# Fitting an antibody to a charged face of a phage integrase domain

How does an antibody grip a surface where lysines, acidic side chains and hydrophobic groups sit side by side? Burying a charge means stripping away its water, and the interface has to repay that cost. We meet this problem at a largely helical site on a phage integrase central domain-containing protein from Paenibacillus.

Here is the target: MASYTKIKANNKQGYKWICTLEGPPDPLTGKRKQIPRRGDTQKEAFARAQAVYDQLSRGINAKKNKSLLFEDVAEEWFRVYSKGKVKKRSIITRGVEIKNLNKHFAKRKISTITHRNFQECLYQLFEQGYSFNTISGFKTTANMIFKYAIKNKYILDNPTTDSIIPVKMLTVAEIENKDQLVEEKYLENPTDILYIRSTFLQECNNL

Here is our starting antibody Fv: VH: QVQLQQSGAELVKPGASVKLSCKASGYIFTFRYMYWVKQRPGQGLEWIGEIYAGSGDTNFNEKFKSKATLTVDKSSSTAYMQLSSLTSEDSAVYYCTRGYSKGYWGQGTLVTVSA VL: DIQMTQSPASLSVSVGETVTITCRASENIDGSLAWYQQKQGKSPQLLVYAADSLADGVPSRFSGSGSGTQYSLKINSLQSEDFGSYYCQHYGSTTGTFGGGTKLEIK

Backbone model:
């Protein structure tokens, strides 16, 4: 049962809607939580509240999976990926990208990583000077891990979906004077790749 | 089976430095943080700092920033902590631990600073 | 740095009683909290991670709860092997601060 309330907001129209849904019953207590969500329109507020309701309904028996950290799921996925029919270079690349993903997300419960969290991470990499291709690889590996997590019912939604990789907007002067373009940064020193590969293969074989 | 094997006990003089090791096995070393923890006799646990084995990036308790240096050797899956300018206050057991979700700890290394 | 305030500092209780140990963080830590048990002369052992997730092999009489800045470890039907020291730890993206500890003594 949905209810709606206007609240004052510091936005252009001066108000927002709150849609409140009564959530699914808790399987242990039978009690239902209120699900309030805000939006610029009633339709937006309802859609947000309904998404939370649907997540709760699907995830009632997934509570144990809510404790999984990103780093645990990433390693689990990597072990599966590495045993597949994939090139050694791809395995090394995914490993390097996991190391950088873990700087941002390792200690987070994977279920709490939102689209906003992931989008902010992409902006941080951009501000640190990483190239489009480097950030694109980071997103690709994240997407593979989150798809794996969805397939195994660890999470419901993929936070990487429709995320935007920022690009540098060059001025006319900068376009005409390409000598002033910033050097690309790499996630890992290329000369360290052999040591990373050896470590991964040894640890995988110990499985 | 994850294991963290720490180096043996150290007896050192004030003003010296010591380098402790923590060899990891049973997991992908470069995918995890390694924590270092201090415990003086009869006292609680103190977080010294952490190192992300994949990048070498570190974070420290401010108290230990000038005392401890954390490094890793990716090829041997070993984390190191160097303690400098030792005093009697540095006499403690030092632990390495892989972290939070699985709770793997090394056995501890006793460091004794004595003239 | 985030500060962790753990209470009480010590407890004397009998076997069969229920014990609650609390930790308060100086700011919101979003459930990034672990509980450890340490017996004399041993390495700490994980009891709970992520505020409420019981570690493998830990008896169900242990439970963690809390959110935001307030967290608790509860031990139901205390057993003789449960004596020792207990620590909370916040583990964040840049921190790993421990609480001051709670010494649990069994009468």

Nothing here is measured: both the structures and the binding effects are computational predictions. Residues are numbered sequentially along each chain, not by an antibody scheme. We compare each mutant with the working design, the best one so far.

## Heavy-chain p.Ile28Pro, p.Tyr33Ser and p.Tyr100Glu

In CDR-H1, Ile28 rests against target Glu75, Phe78, Phe200 and Glu203, with backbone hydrogen bonds to both glutamates. Tyr33, in the same loop, and Tyr100, in CDR-H3, lean on target Lys107.

Against the working design, these edits are predicted to leave a far poorer binder. No reliable bound structure emerges. Proline lacks a backbone hydrogen-bond donor, which may matter, but we cannot separate the edits.

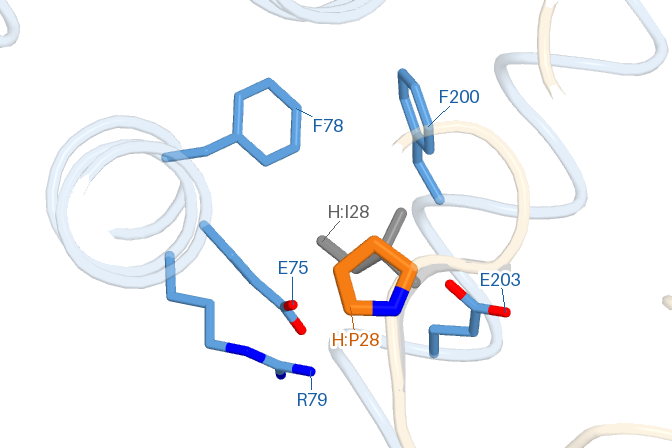
Heavy-chain p.Ile28Pro, laid onto the earlier pose near target Glu75, Phe78 and Phe200, with the old side chain gray, the new orange and target residues blue. The close-ups each come from a single predicted structure, whose polar contacts are dashed; the description keeps to bonds found in a majority of the models.

## Heavy-chain p.Tyr27Arg

Tyr27, in CDR-H1, only grazes target Glu75, Arg79 and Glu203.

The computed outcome is a greatly destabilized complex. The antibody cannot be placed with confidence, which such light contacts do not explain. Perhaps tyrosine supports the loop's shape.

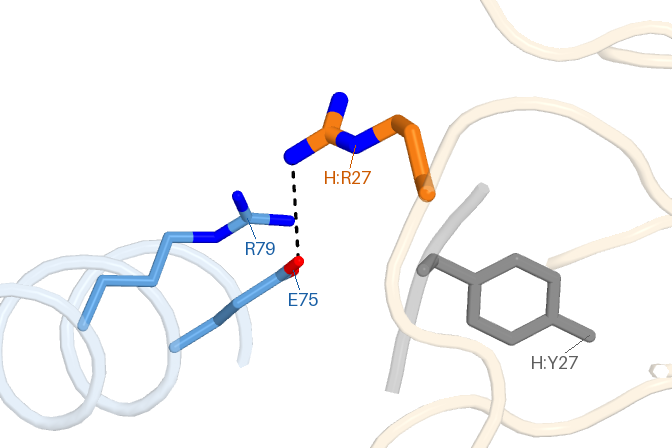
Heavy-chain p.Tyr27Arg beside target Glu75 and Arg79.

## Heavy-chain p.Tyr100Pro

Now only the CDR-H3 ring lying against target Lys107 changes.

In the prediction, this seems binding-neutral, and we keep tyrosine. Proline makes no lasting contact, while others appear, including a salt bridge from heavy-chain Lys74 to target Asp192. The ring may be dispensable, or those gains may compensate.

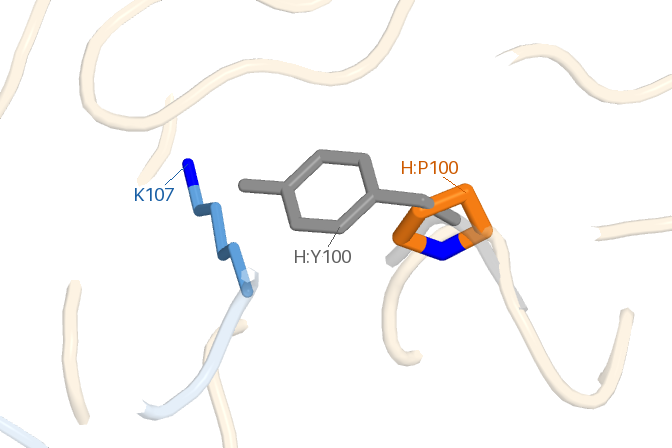
Heavy-chain p.Tyr100Pro beside target Lys107.

## Heavy-chain p.Phe31Ser, p.Tyr52Asn and p.Asp57Asn

Phe31, in CDR-H1, nestles among target Glu75, Phe78, Gly95, Ile98, Lys99 and Phe200. In CDR-H2, Tyr52 touches target Lys99 and hydrogen-bonds to Asn102, while Asp57 pairs with target Lys103.

Predicted binding is severely impaired, with no dependable pose. Losing both rings and a charge together probably removes too much of the interface.

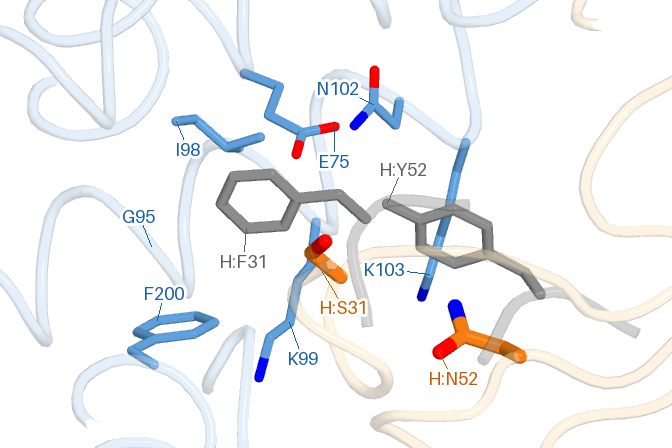
Heavy-chain p.Phe31Ser and p.Tyr52Asn, laid onto the earlier pose near target Ile98, Lys99, Asn102 and Phe200.

## Heavy-chain p.Gly26Ser, p.Tyr27His and p.Tyr52Met

Gly26 and Tyr27, in CDR-H1, both brush target Arg79. Tyr52 lies against target Lys99 and Asn102.

This mutant is predicted to be a much poorer binder than the working design, and its placement is uncertain. Methionine lacks tyrosine's hydroxyl, but disturbing CDR-H1 could equally be responsible.

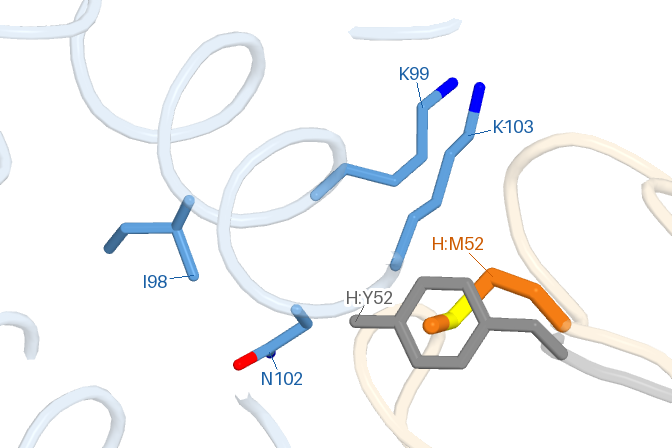
Heavy-chain p.Tyr52Met beside target Lys99, Asn102 and Lys103.

## Light-chain p.Ala50Val

Ala50, in CDR-L2, touches target Lys109 and hydrogen-bonds to it through the backbone.

The modelled outcome is an essentially unchanged complex stability, so alanine stays. Valine merely skims target Leu69, suggesting that the old Lys109 contact contributes little.

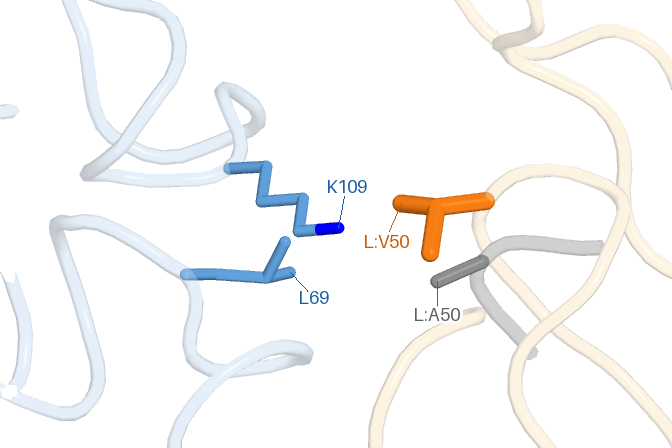
Light-chain p.Ala50Val beside target Leu69 and Lys109.

## Heavy-chain p.Tyr100Phe and light-chain p.Gly96Tyr

Heavy-chain Tyr100 leans on target Lys107, while light-chain Gly96, in CDR-L3, has no regular partner.

By computation, the pair seems to hurt binding. Phe100 loses contact, and Tyr96 hydrogen-bonds to Lys107, but heavy-chain Tyr35 and light-chain Gly92 give up their bonds to that lysine. That may be a poor trade. Our working design is still the starting antibody.

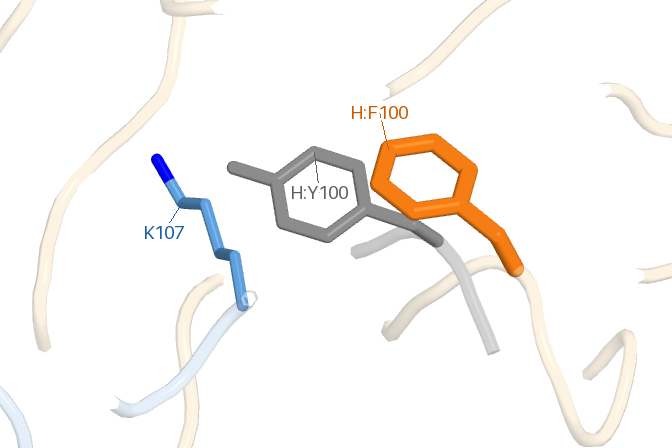
Heavy-chain p.Tyr100Phe beside target Lys107.

## Heavy-chain p.Phe31Tyr and p.Arg32Ser, light-chain p.Gly92Arg

Heavy-chain Phe31 occupies the hydrophobic patch, and neighbouring Arg32 forms salt bridges with target Glu71, Asp72 and Glu75. The backbone of light-chain Gly92, in CDR-L3, bonds to target Lys107.

Binding is expected to be greatly impaired, and no trustworthy pose remains. The acidic cluster's loss of its arginine is a plausible cause, though the other edits may contribute.

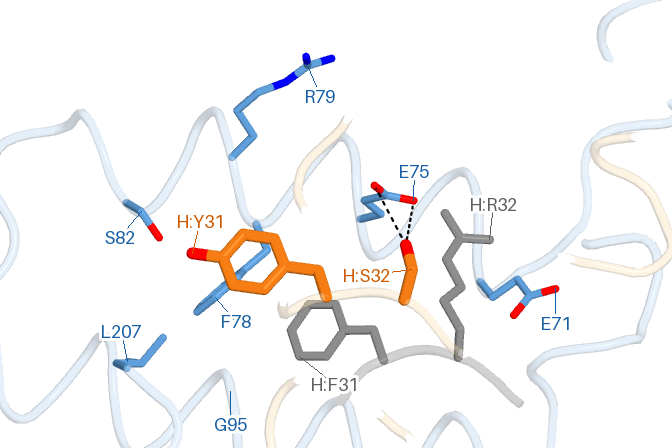
Heavy-chain p.Phe31Tyr and p.Arg32Ser beside target Glu71, Glu75 and Phe78.

## Light-chain p.Gly31Asp and p.Ser32Asp

Neither of these CDR-L1 residues keeps contact with the target.

Against the working design, the edits are predicted to give a better binder, and we carry both forward. The pose shifts, and Asp32 forms a salt bridge with target Lys109, while Asp31 has no steady partner. Charge pairing probably outweighs the contacts lost at heavy-chain Tyr35 and Tyr52.

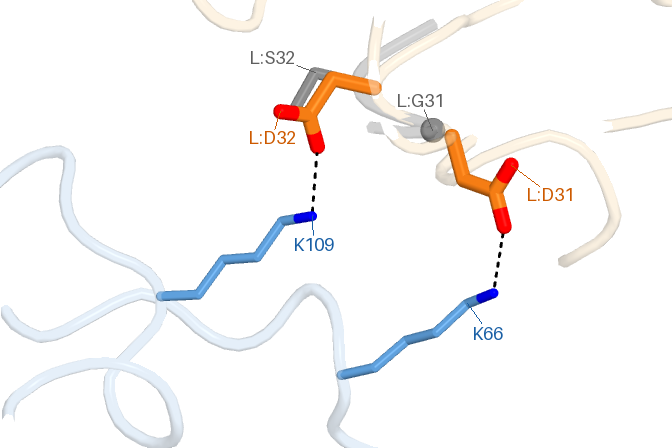
Light-chain p.Gly31Asp and p.Ser32Asp near target Lys66 and Lys109, with the old binder laid onto the new pose.

## Heavy-chain p.Thr30Asp

Thr30, in CDR-H1, rests against target Lys99.

The computed outcome is a more stable complex, so this edit joins the working design. Aspartate keeps the contact and adds a salt bridge, the likely source of the gain. The antibody also shifts, letting heavy-chain Lys102 hydrogen-bond to the backbone of target Ser67.

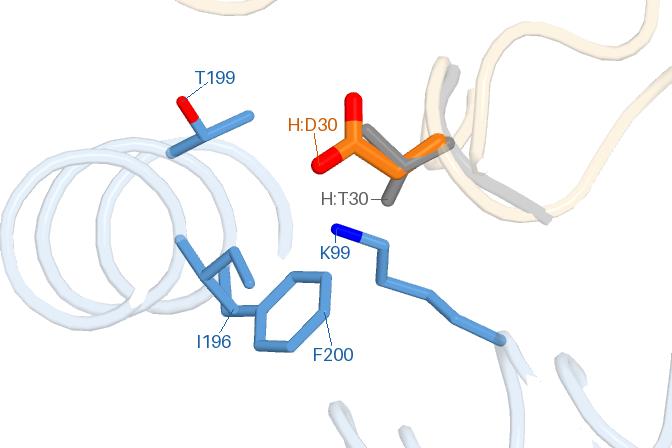
Heavy-chain p.Thr30Asp near target Lys99 and Phe200, with the old binder laid onto the new pose.

## Light-chain p.Asp32Ser

Here serine returns in place of the aspartate paired with target Lys109.

In the prediction, this seems to hurt binding, so aspartate stays. Serine finds no steady partner. Because light-chain Asp31 is untouched, this mutant isolates a contribution from Asp32, probably its salt bridge.

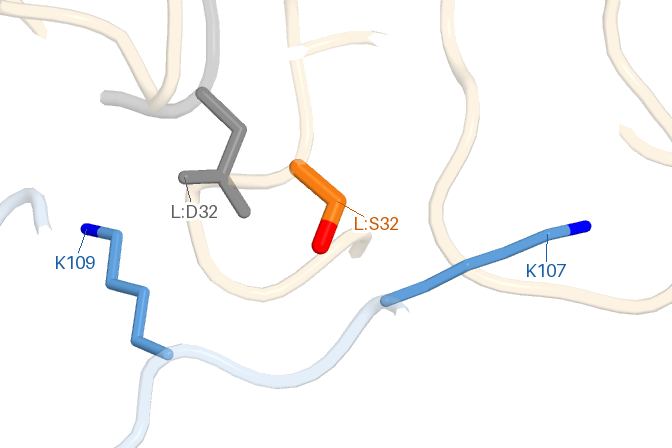
Light-chain p.Asp32Ser beside target Lys107 and Lys109.

## Heavy-chain p.Ile28Val and light-chain p.Ala50Asn

Heavy-chain Ile28 contacts target Glu75, Phe78, Phe200 and Glu203. Light-chain Ala50 now touches target Lys66.

Modelled binding is impaired, and we keep neither edit. Valine no longer reaches Phe78 or Glu203, while Asn50 hydrogen-bonds to target Lys109. Thinner packing may be the cost, although neither edit is tested alone.

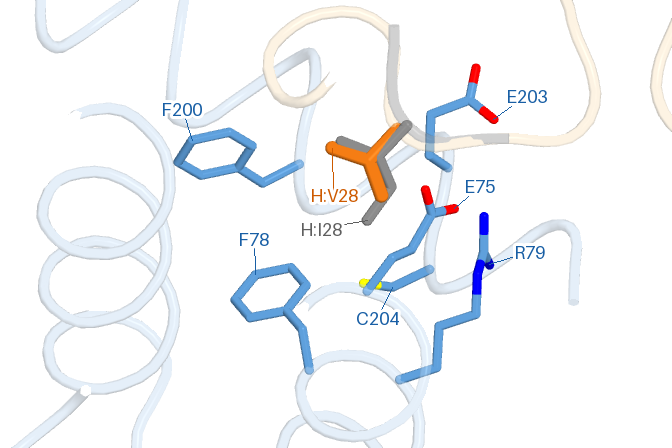
Heavy-chain p.Ile28Val beside target Glu75, Phe78, Phe200 and Glu203.

## Heavy-chain p.Tyr33Leu and light-chain p.Asp52Glu

Heavy-chain Tyr33 covers target Ala106 and Lys107. Light-chain Asp52, in CDR-L2, pairs with target Lys66.

We get a far poorer predicted binder, and the working design stands. Leucine retains only Lys107, glutamate loses the salt bridge, and heavy-chain Lys102 lets go of target Ser67 and Asp72. Glutamate has aspartate's charge, so reach may matter here, as may the missing ring.

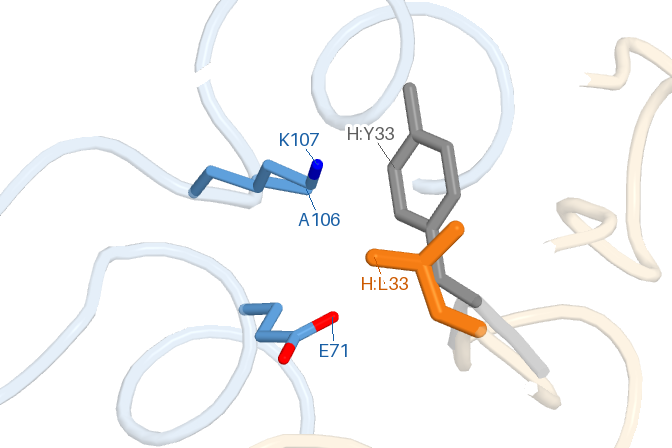
Heavy-chain p.Tyr33Leu beside target Ala106 and Lys107.

## Heavy-chain p.Ser55Asp and p.Tyr100Phe, light-chain p.Gly96Tyr

Heavy-chain Ser55, in CDR-H2, touches target Lys103. Heavy-chain Tyr100 and light-chain Gly96 currently have no steady partners.

The predicted outcome is a stabilized complex, and all three edits stay. Asp55 forms a salt bridge with Lys103, Tyr96 hydrogen-bonds to target Lys107, and Phe100 remains unengaged. The aromatic edits fare worse as a pair in our earlier mutant, which points toward Asp55, but the changed background leaves that an inference.

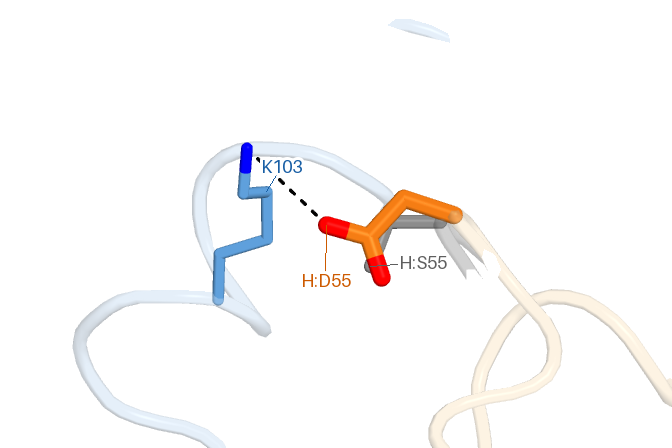
Heavy-chain p.Ser55Asp beside target Lys103.

## What this target wants

The best design carries heavy-chain p.Thr30Asp, p.Ser55Asp and p.Tyr100Phe with light-chain p.Gly31Asp, p.Ser32Asp and p.Gly96Tyr. It is predicted to bind far better than the start, through a confidently modelled interface.

Here is its sequence: VH: QVQLQQSGAELVKPGASVKLSCKASGYIFDFRYMYWVKQRPGQGLEWIGEIYAGDGDTNFNEKFKSKATLTVDKSSSTAYMQLSSLTSEDSAVYYCTRGFSKGYWGQGTLVTVSA VL: DIQMTQSPASLSVSVGETVTITCRASENIDDDLAWYQQKQGKSPQLLVYAADSLADGVPSRFSGSGSGTQYSLKINSLQSEDFGSYYCQHYGSTTYTFGGGTKLEIK

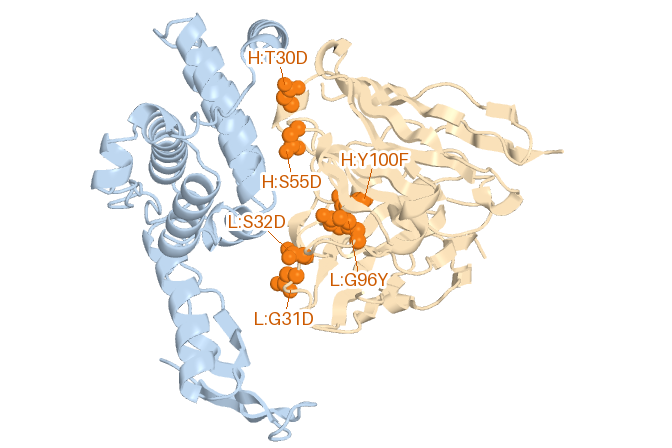
The whole final complex, with the target pale blue, the binder pale orange and side chains that differ from the start as orange spheres.

The predictions favor aspartates facing the target's lysines: heavy-chain Asp30 at Lys99 and Asp55 at Lys103, light-chain Asp32 at Lys109, and light-chain Asp31 and Asp52 at Lys66 in the final model. Asp30 and Asp32 have the clearest support, from single edits.

They also favor keeping hydrophobic heavy-chain Ile28 and Phe31 against target Phe78 and Phe200, positive heavy-chain Arg32 at the acidic cluster, and aromatic heavy-chain Tyr27, Tyr33 and Tyr52. Target Lys107 is held by heavy-chain Tyr33 and Glu50 with light-chain Tyr96.

Heavy-chain position 100 and light-chain position 50 tolerate some change. The predictions discourage arginine at heavy-chain position 27 and, with the caution due to combined edits, trimming the CDR-H1 anchors or lengthening an aspartate that already reaches its lysine.